Target, an S1 motif domain-containing protein from Actinomycetes: MAALPVGAPIAGEVIGRQPFGVFIRIDGAPDAVGLAEVTTMPREGELPPMGARITGTVVSHAEHNHQVRVRLANRRP

Starting antibody Fv, with heavy (HC) and light (LC) chains each numbered sequentially: VH: QVQLQESGPGLVKPSQTLSLTCSFSGFSLSTPGNFVGWIRQPSGKGLEWLAHINWQDDKSYNPSLKSRLTISKDTSKNQVSLKITSVTAADTAVYFCARVLSETGSFVSWGQGTLVTVSS VL: DIQMTQSTSSLSASVGDRVTITCRASQSIIITLNWYQQKPGKAVKLLIYWASSLESGVPSRFSGSGSGTDYTLTISSLQQEDFATYFCQQLFLSPPTFGQGTKLEIK

All structures and binding outcomes here are computed, not measured.

## Mutant 1

Binding is evaluated for HC F35A + HC W55S, which is predicted to hurt it. In the parent, HC F35 rests against target P19, F20 and V38, and HC W55 against target V38 and T39. The mutant cannot be placed reliably, plausibly because so much aromatic surface is gone. The parent stays.

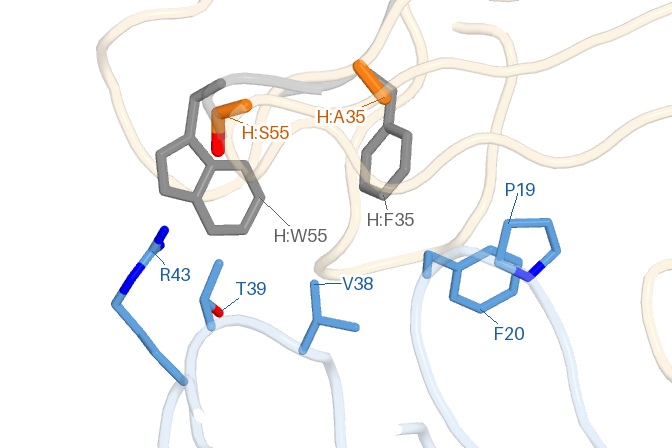
HC F35A + HC W55S near target P19, F20, V38 and T39, with old side chains gray, new ones orange and target residues blue. Each close-up shows one of several predicted models, with close polar atoms joined by dashes; the text goes by what most predictions agree on, which may be fewer bonds.

## Mutant 2

For HC G33V + HC G105T, predicted binding deteriorates. The parent's glycines only graze target T39 and F20, respectively. Branched side chains may crowd or strain these loops, but the mutant's position is too uncertain to tell. Both glycines stay.

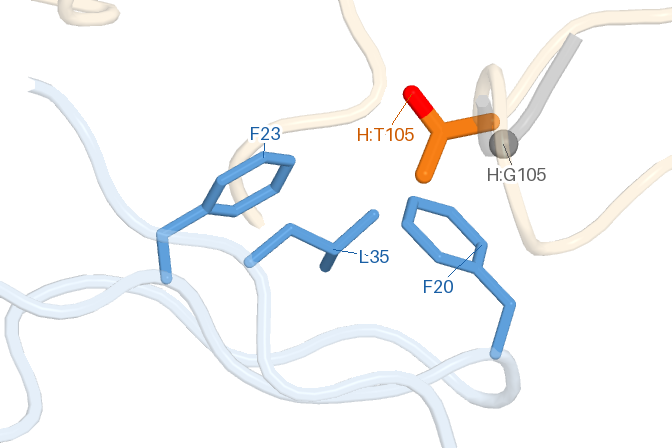
HC G105T, overlaid on the parent's pose, near target F20, F23 and L35.

## Mutant 3

The takeaway for HC F35P + HC S60H is that modelled binding weakens. HC F35 and HC S60 both meet target P19 in the parent. Proline removes the aromatic ring and a backbone NH, while histidine adds bulk. With no dependable complex to inspect, either could be responsible, and neither is kept.

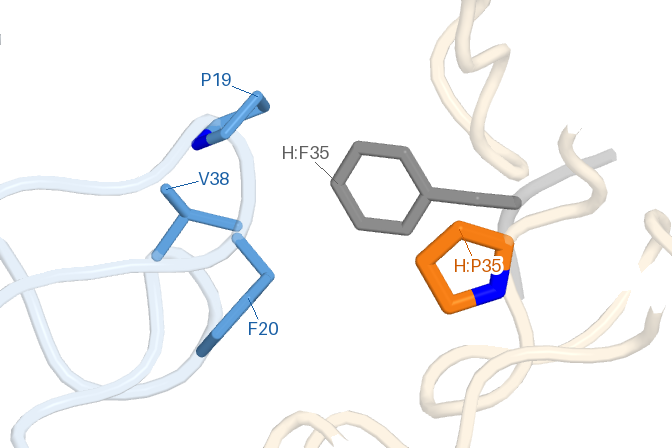
HC F35P near target P19, F20 and V38.

## Mutant 4

The LC I30H + LC P96T mutant is expected to gain affinity. LC I30 only brushes target I15 and V33, whereas the histidine ring settles against I15. LC position 96 still skims target Q18, and LC L91 loses its packing with target F20. The closer fit at target I15 may explain the gain, though neither replacement is tested alone. This becomes the parent.

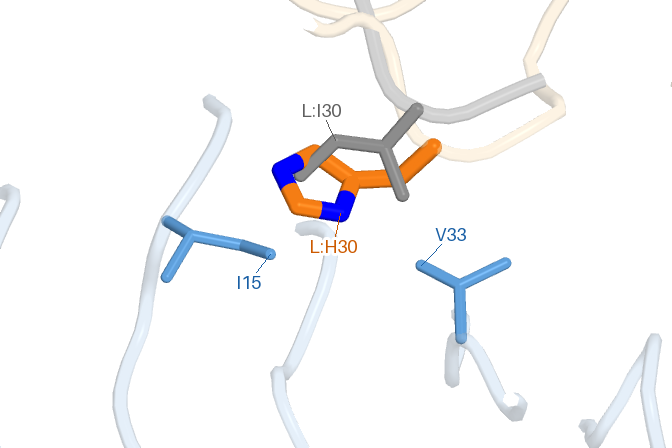
LC I30H near target I15 and V33.

## Mutant 5

Bearing HC T104A + LC F92H, the antibody is predicted to bind far less strongly. In the parent, HC T104 hardly reaches target L35, but LC F92 lies against target I15, G16 and F23 and shares a backbone hydrogen bond with target R17. A polar ring may suit that nonpolar patch poorly, although no reliable pose confirms it. The pair is dropped.

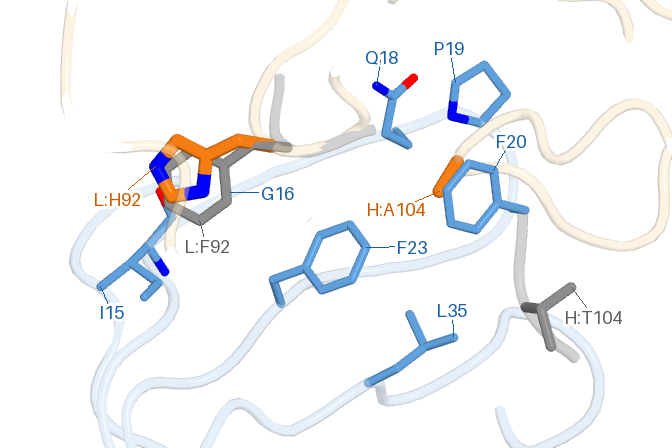
HC T104A + LC F92H, overlaid on the parent's pose, near target I15, G16, F23 and L35.

## Mutant 6

With HC S60T in place, the mutant roughly matches the parent in predicted binding. Serine and threonine both sit against target P19, so the extra methyl group appears to add little. Serine stays.

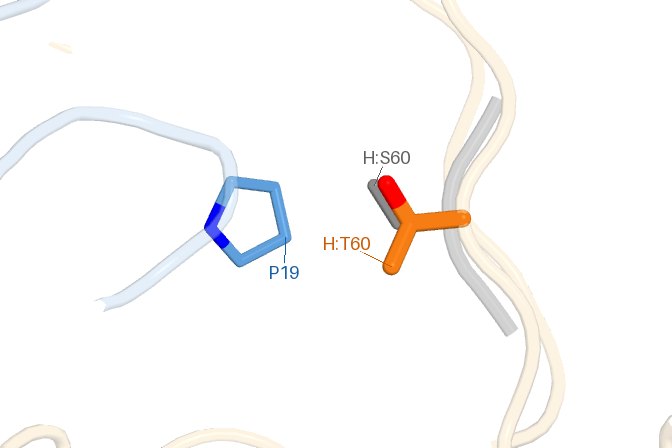
HC S60T beside target P19.

## Mutant 7

Binding is evaluated for HC F35A + HC S60E, which hurts it in the model. Alanine removes the ring that covers target P19, F20 and V38, and glutamate brings charge to a position facing the nonpolar P19. Either could be costly, but the bound arrangement is unresolved. The parent is retained.

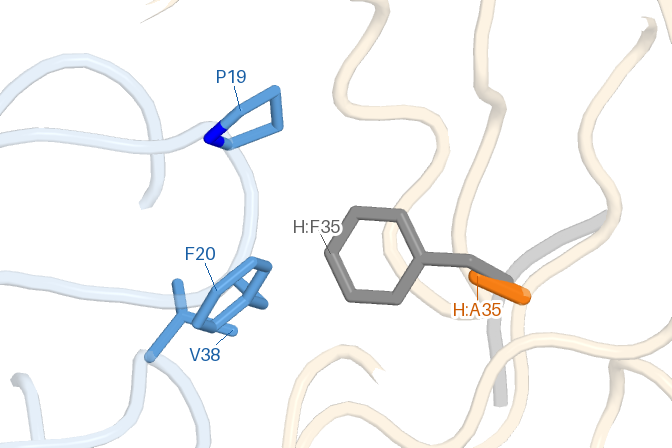
HC F35A, overlaid on the parent's pose, near target P19, F20 and V38.

## Mutant 8

For HC V100L, computed binding improves. Valine at this CDR-H3 position makes no consistent target contact, while the longer leucine reaches target F20, probably filling a hydrophobic gap. HC H52 also gains packing with target P19, LC W50 with target R69 and LC L91 with target F20, though LC S94 loses it with target Q18. This mutant is the new parent.

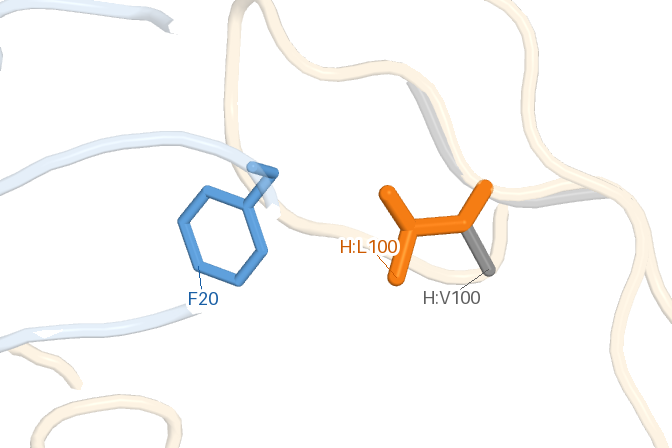
HC V100L beside target F20.

## Mutant 9

The takeaway for HC L100V + LC L93D is weaker predicted binding. Returning to valine gives up target F20. LC D93 trades leucine's packing against target G16 and M50 for a hydrogen bond to the target R17 backbone. LC L91 also loses target F20 and F23, and LC F92 its backbone bond to target R17. Reduced nonpolar contact is a likely cause, and the parent stays.

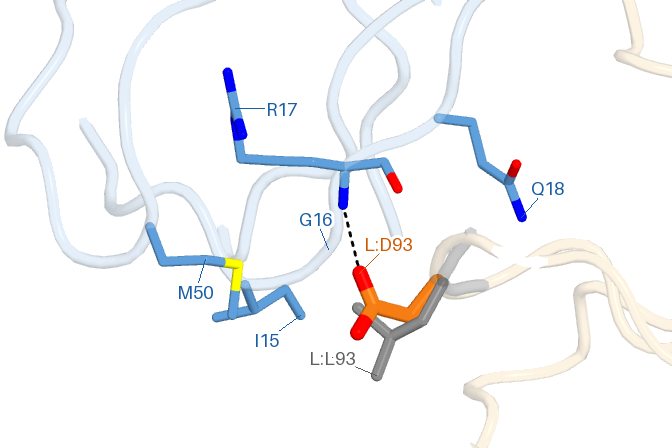
LC L93D near target G16, R17, Q18 and M50.

## Mutant 10

The HC L100D mutant is expected to lose a great deal of affinity. Aspartate scarcely reaches target F20, and HC H52 loses target P19. Valine also lacks the F20 packing, so the size of this loss suggests an added cost for burying a charge near the ring. Leucine is kept.

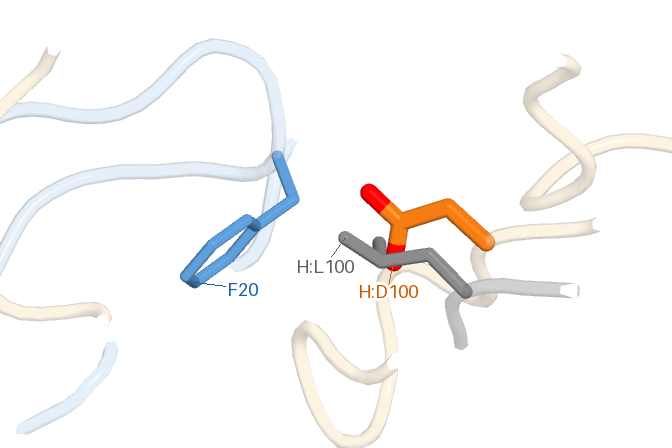
HC L100D beside target F20.

## Mutant 11

Bearing LC L91I + LC L93D, the antibody binds with about the same predicted strength. LC I91 preserves leucine's packing against target F20 and F23, and both positions keep their backbone bonds to target Q18. LC D93 gives up target G16 and M50, while LC F92 and LC S94 lose their backbone bonds to target R17. The contacts do not explain why these losses are tolerated. The parent is unchanged.

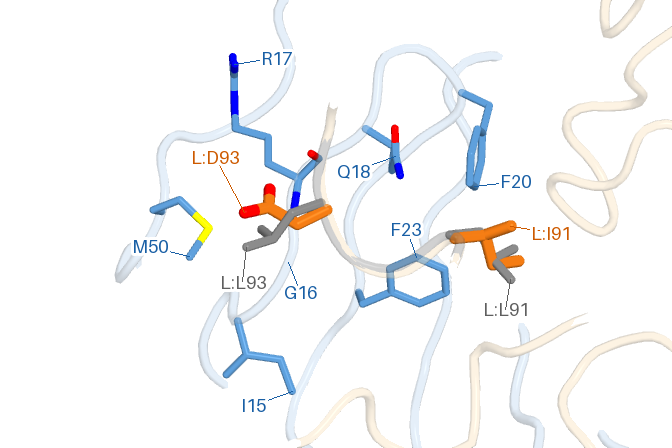
LC L91I + LC L93D near target G16, Q18, F20, F23 and M50.

## Mutant 12

If HC S60R + LC S94I goes ahead, the parent is predicted to remain the better binder. HC R60 still meets target P19. LC I94 now leans on P19 too, but loses serine's backbone bond to target R17. LC F92 also loses its bond to R17, and LC L93 its packing with target M50, suggesting that the added bulk disturbs CDR-L3. Neither replacement is kept.

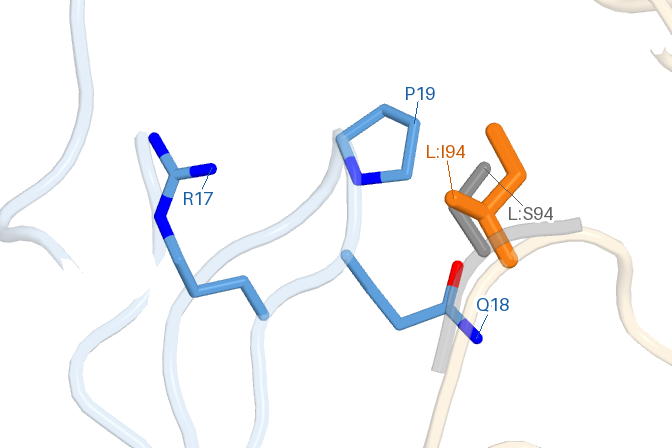
LC S94I near target R17, Q18 and P19.

## Mutant 13

Binding is evaluated for HC N54D + LC L91I, which is predicted to help it. HC position 54 has no stable target contact before or after, and LC I91 engages target Q18, F20 and F23 as leucine does. The visible gain is HC Q56 settling against target R43. Extra negative charge in CDR-H2 might favor that arginine, or isoleucine might fit more snugly, but the effects cannot be separated. Both pass into the parent.

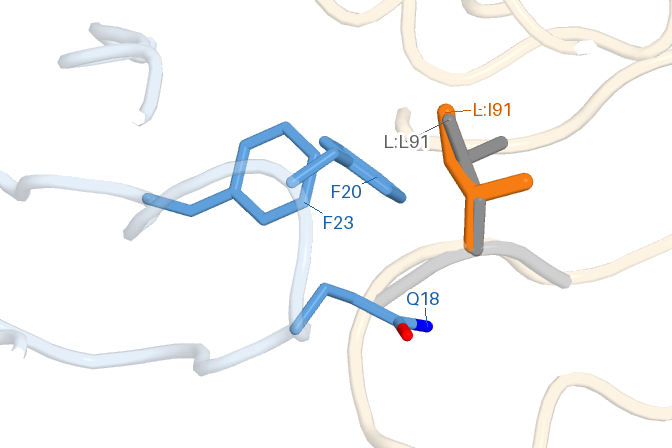
LC L91I near target Q18, F20 and F23.

## Mutant 14

For HC L100N + LC H30M, modelled binding deteriorates. LC M30 keeps histidine's contact with target I15 and adds target V33, but HC N100 only grazes target F20, and HC H52 loses target P19. The resemblance to HC L100D points to the missing leucine, though methionine's share is unknown. The parent stays.

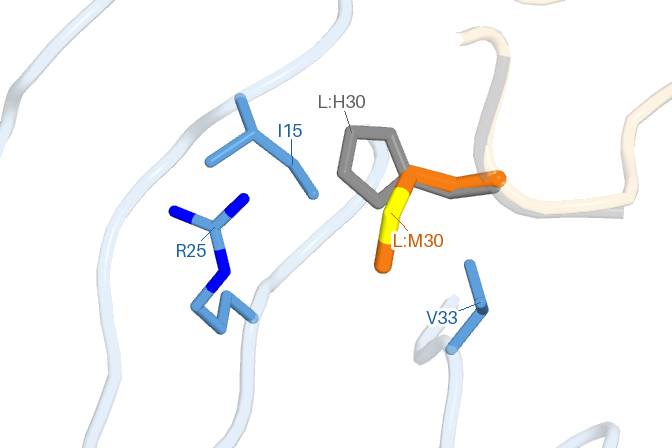
LC H30M near target I15, R25 and V33.

## Mutant 15

The takeaway for LC W50L + LC S94Y is a decline in predicted binding. LC W50 spans target F23, V33, L35, Q67 and R69, with a backbone hydrogen bond to Q67, whereas leucine retains only the Q67 packing. LC Y94 keeps the backbone bond to target R17 and adds contact with target P19, apparently too little to offset the loss of the broad indole ring. The pair is set aside.

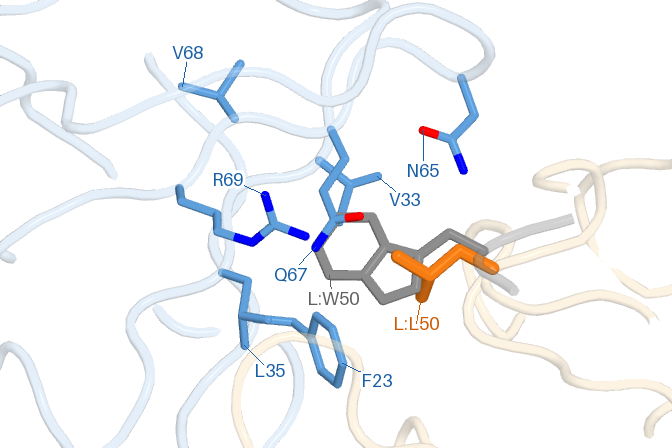
LC W50L near target F23, V33, L35, Q67 and R69.

## Mutant 16

The HC F35W + HC S60I mutant is expected to lose affinity sharply. Tryptophan keeps target P19 and F20 but misses V38, and isoleucine meets target P19 as serine does. HC H52 loses target P19 and HC L100 loses target F20, so the larger side chains may be displacing their neighbors. The parent is retained.

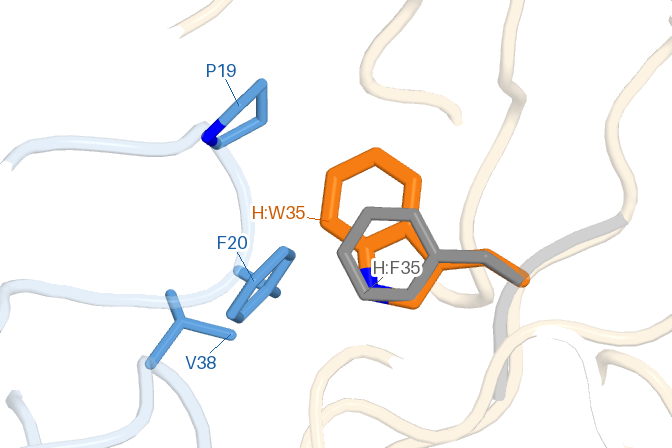
HC F35W near target P19, F20 and V38.

## Best design

Mutant 13 is the best of the series, carrying HC N54D + HC V100L + LC I30H + LC L91I + LC P96T. Its predicted binding is far better than that of the starting Fv, and its interface is modelled with moderate confidence.

Sequence: VH: QVQLQESGPGLVKPSQTLSLTCSFSGFSLSTPGNFVGWIRQPSGKGLEWLAHIDWQDDKSYNPSLKSRLTISKDTSKNQVSLKITSVTAADTAVYFCARLLSETGSFVSWGQGTLVTVSS VL: DIQMTQSTSSLSASVGDRVTITCRASQSIHITLNWYQQKPGKAVKLLIYWASSLESGVPSRFSGSGSGTDYTLTISSLQQEDFATYFCQQIFLSPTTFGQGTKLEIK

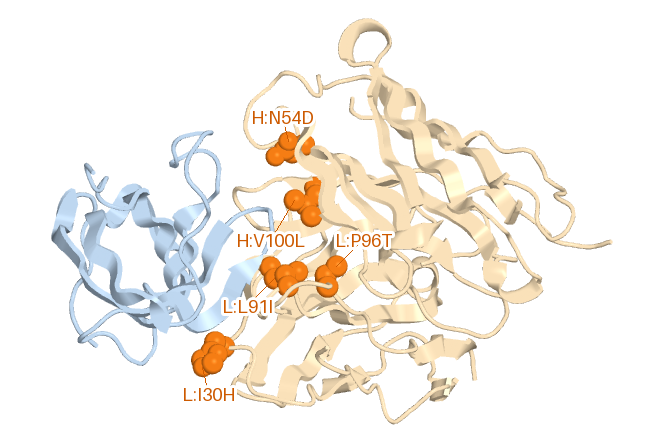
The whole final complex, with the target pale blue, the antibody pale orange and side chains that differ from the start as orange spheres.

## What this target wants

The predictions favor closely fitted nonpolar side chains around the target's P19 and F20 loop: phenylalanine at HC 35, leucine at HC 100, isoleucine or leucine at LC 91, and a small serine or threonine at HC 60. The evidence is clearest at HC 100, where single replacements put leucine above valine and far above aspartate.

On the target's strands, they favor tryptophan at LC 50 across F23, L35 and Q67, and phenylalanine at LC 92 over I15, G16 and F23, with LC H30 also meeting I15. Polar contacts complete the modelled interface. The CDR-L3 backbone bonds to target R17 and Q18, HC S102 and HC E103 bond to target E37, and HC D58 forms a salt bridge with target R43.

The predictions argue against short or polar residues at HC 100, especially aspartate. On the less direct evidence of paired replacements, they also disfavor exchanging the aromatics at HC 35, HC 55, LC 50 and LC 92, enlarging HC 60 beyond threonine, adding bulk at LC 94, or replacing both glycines at HC 33 and HC 105.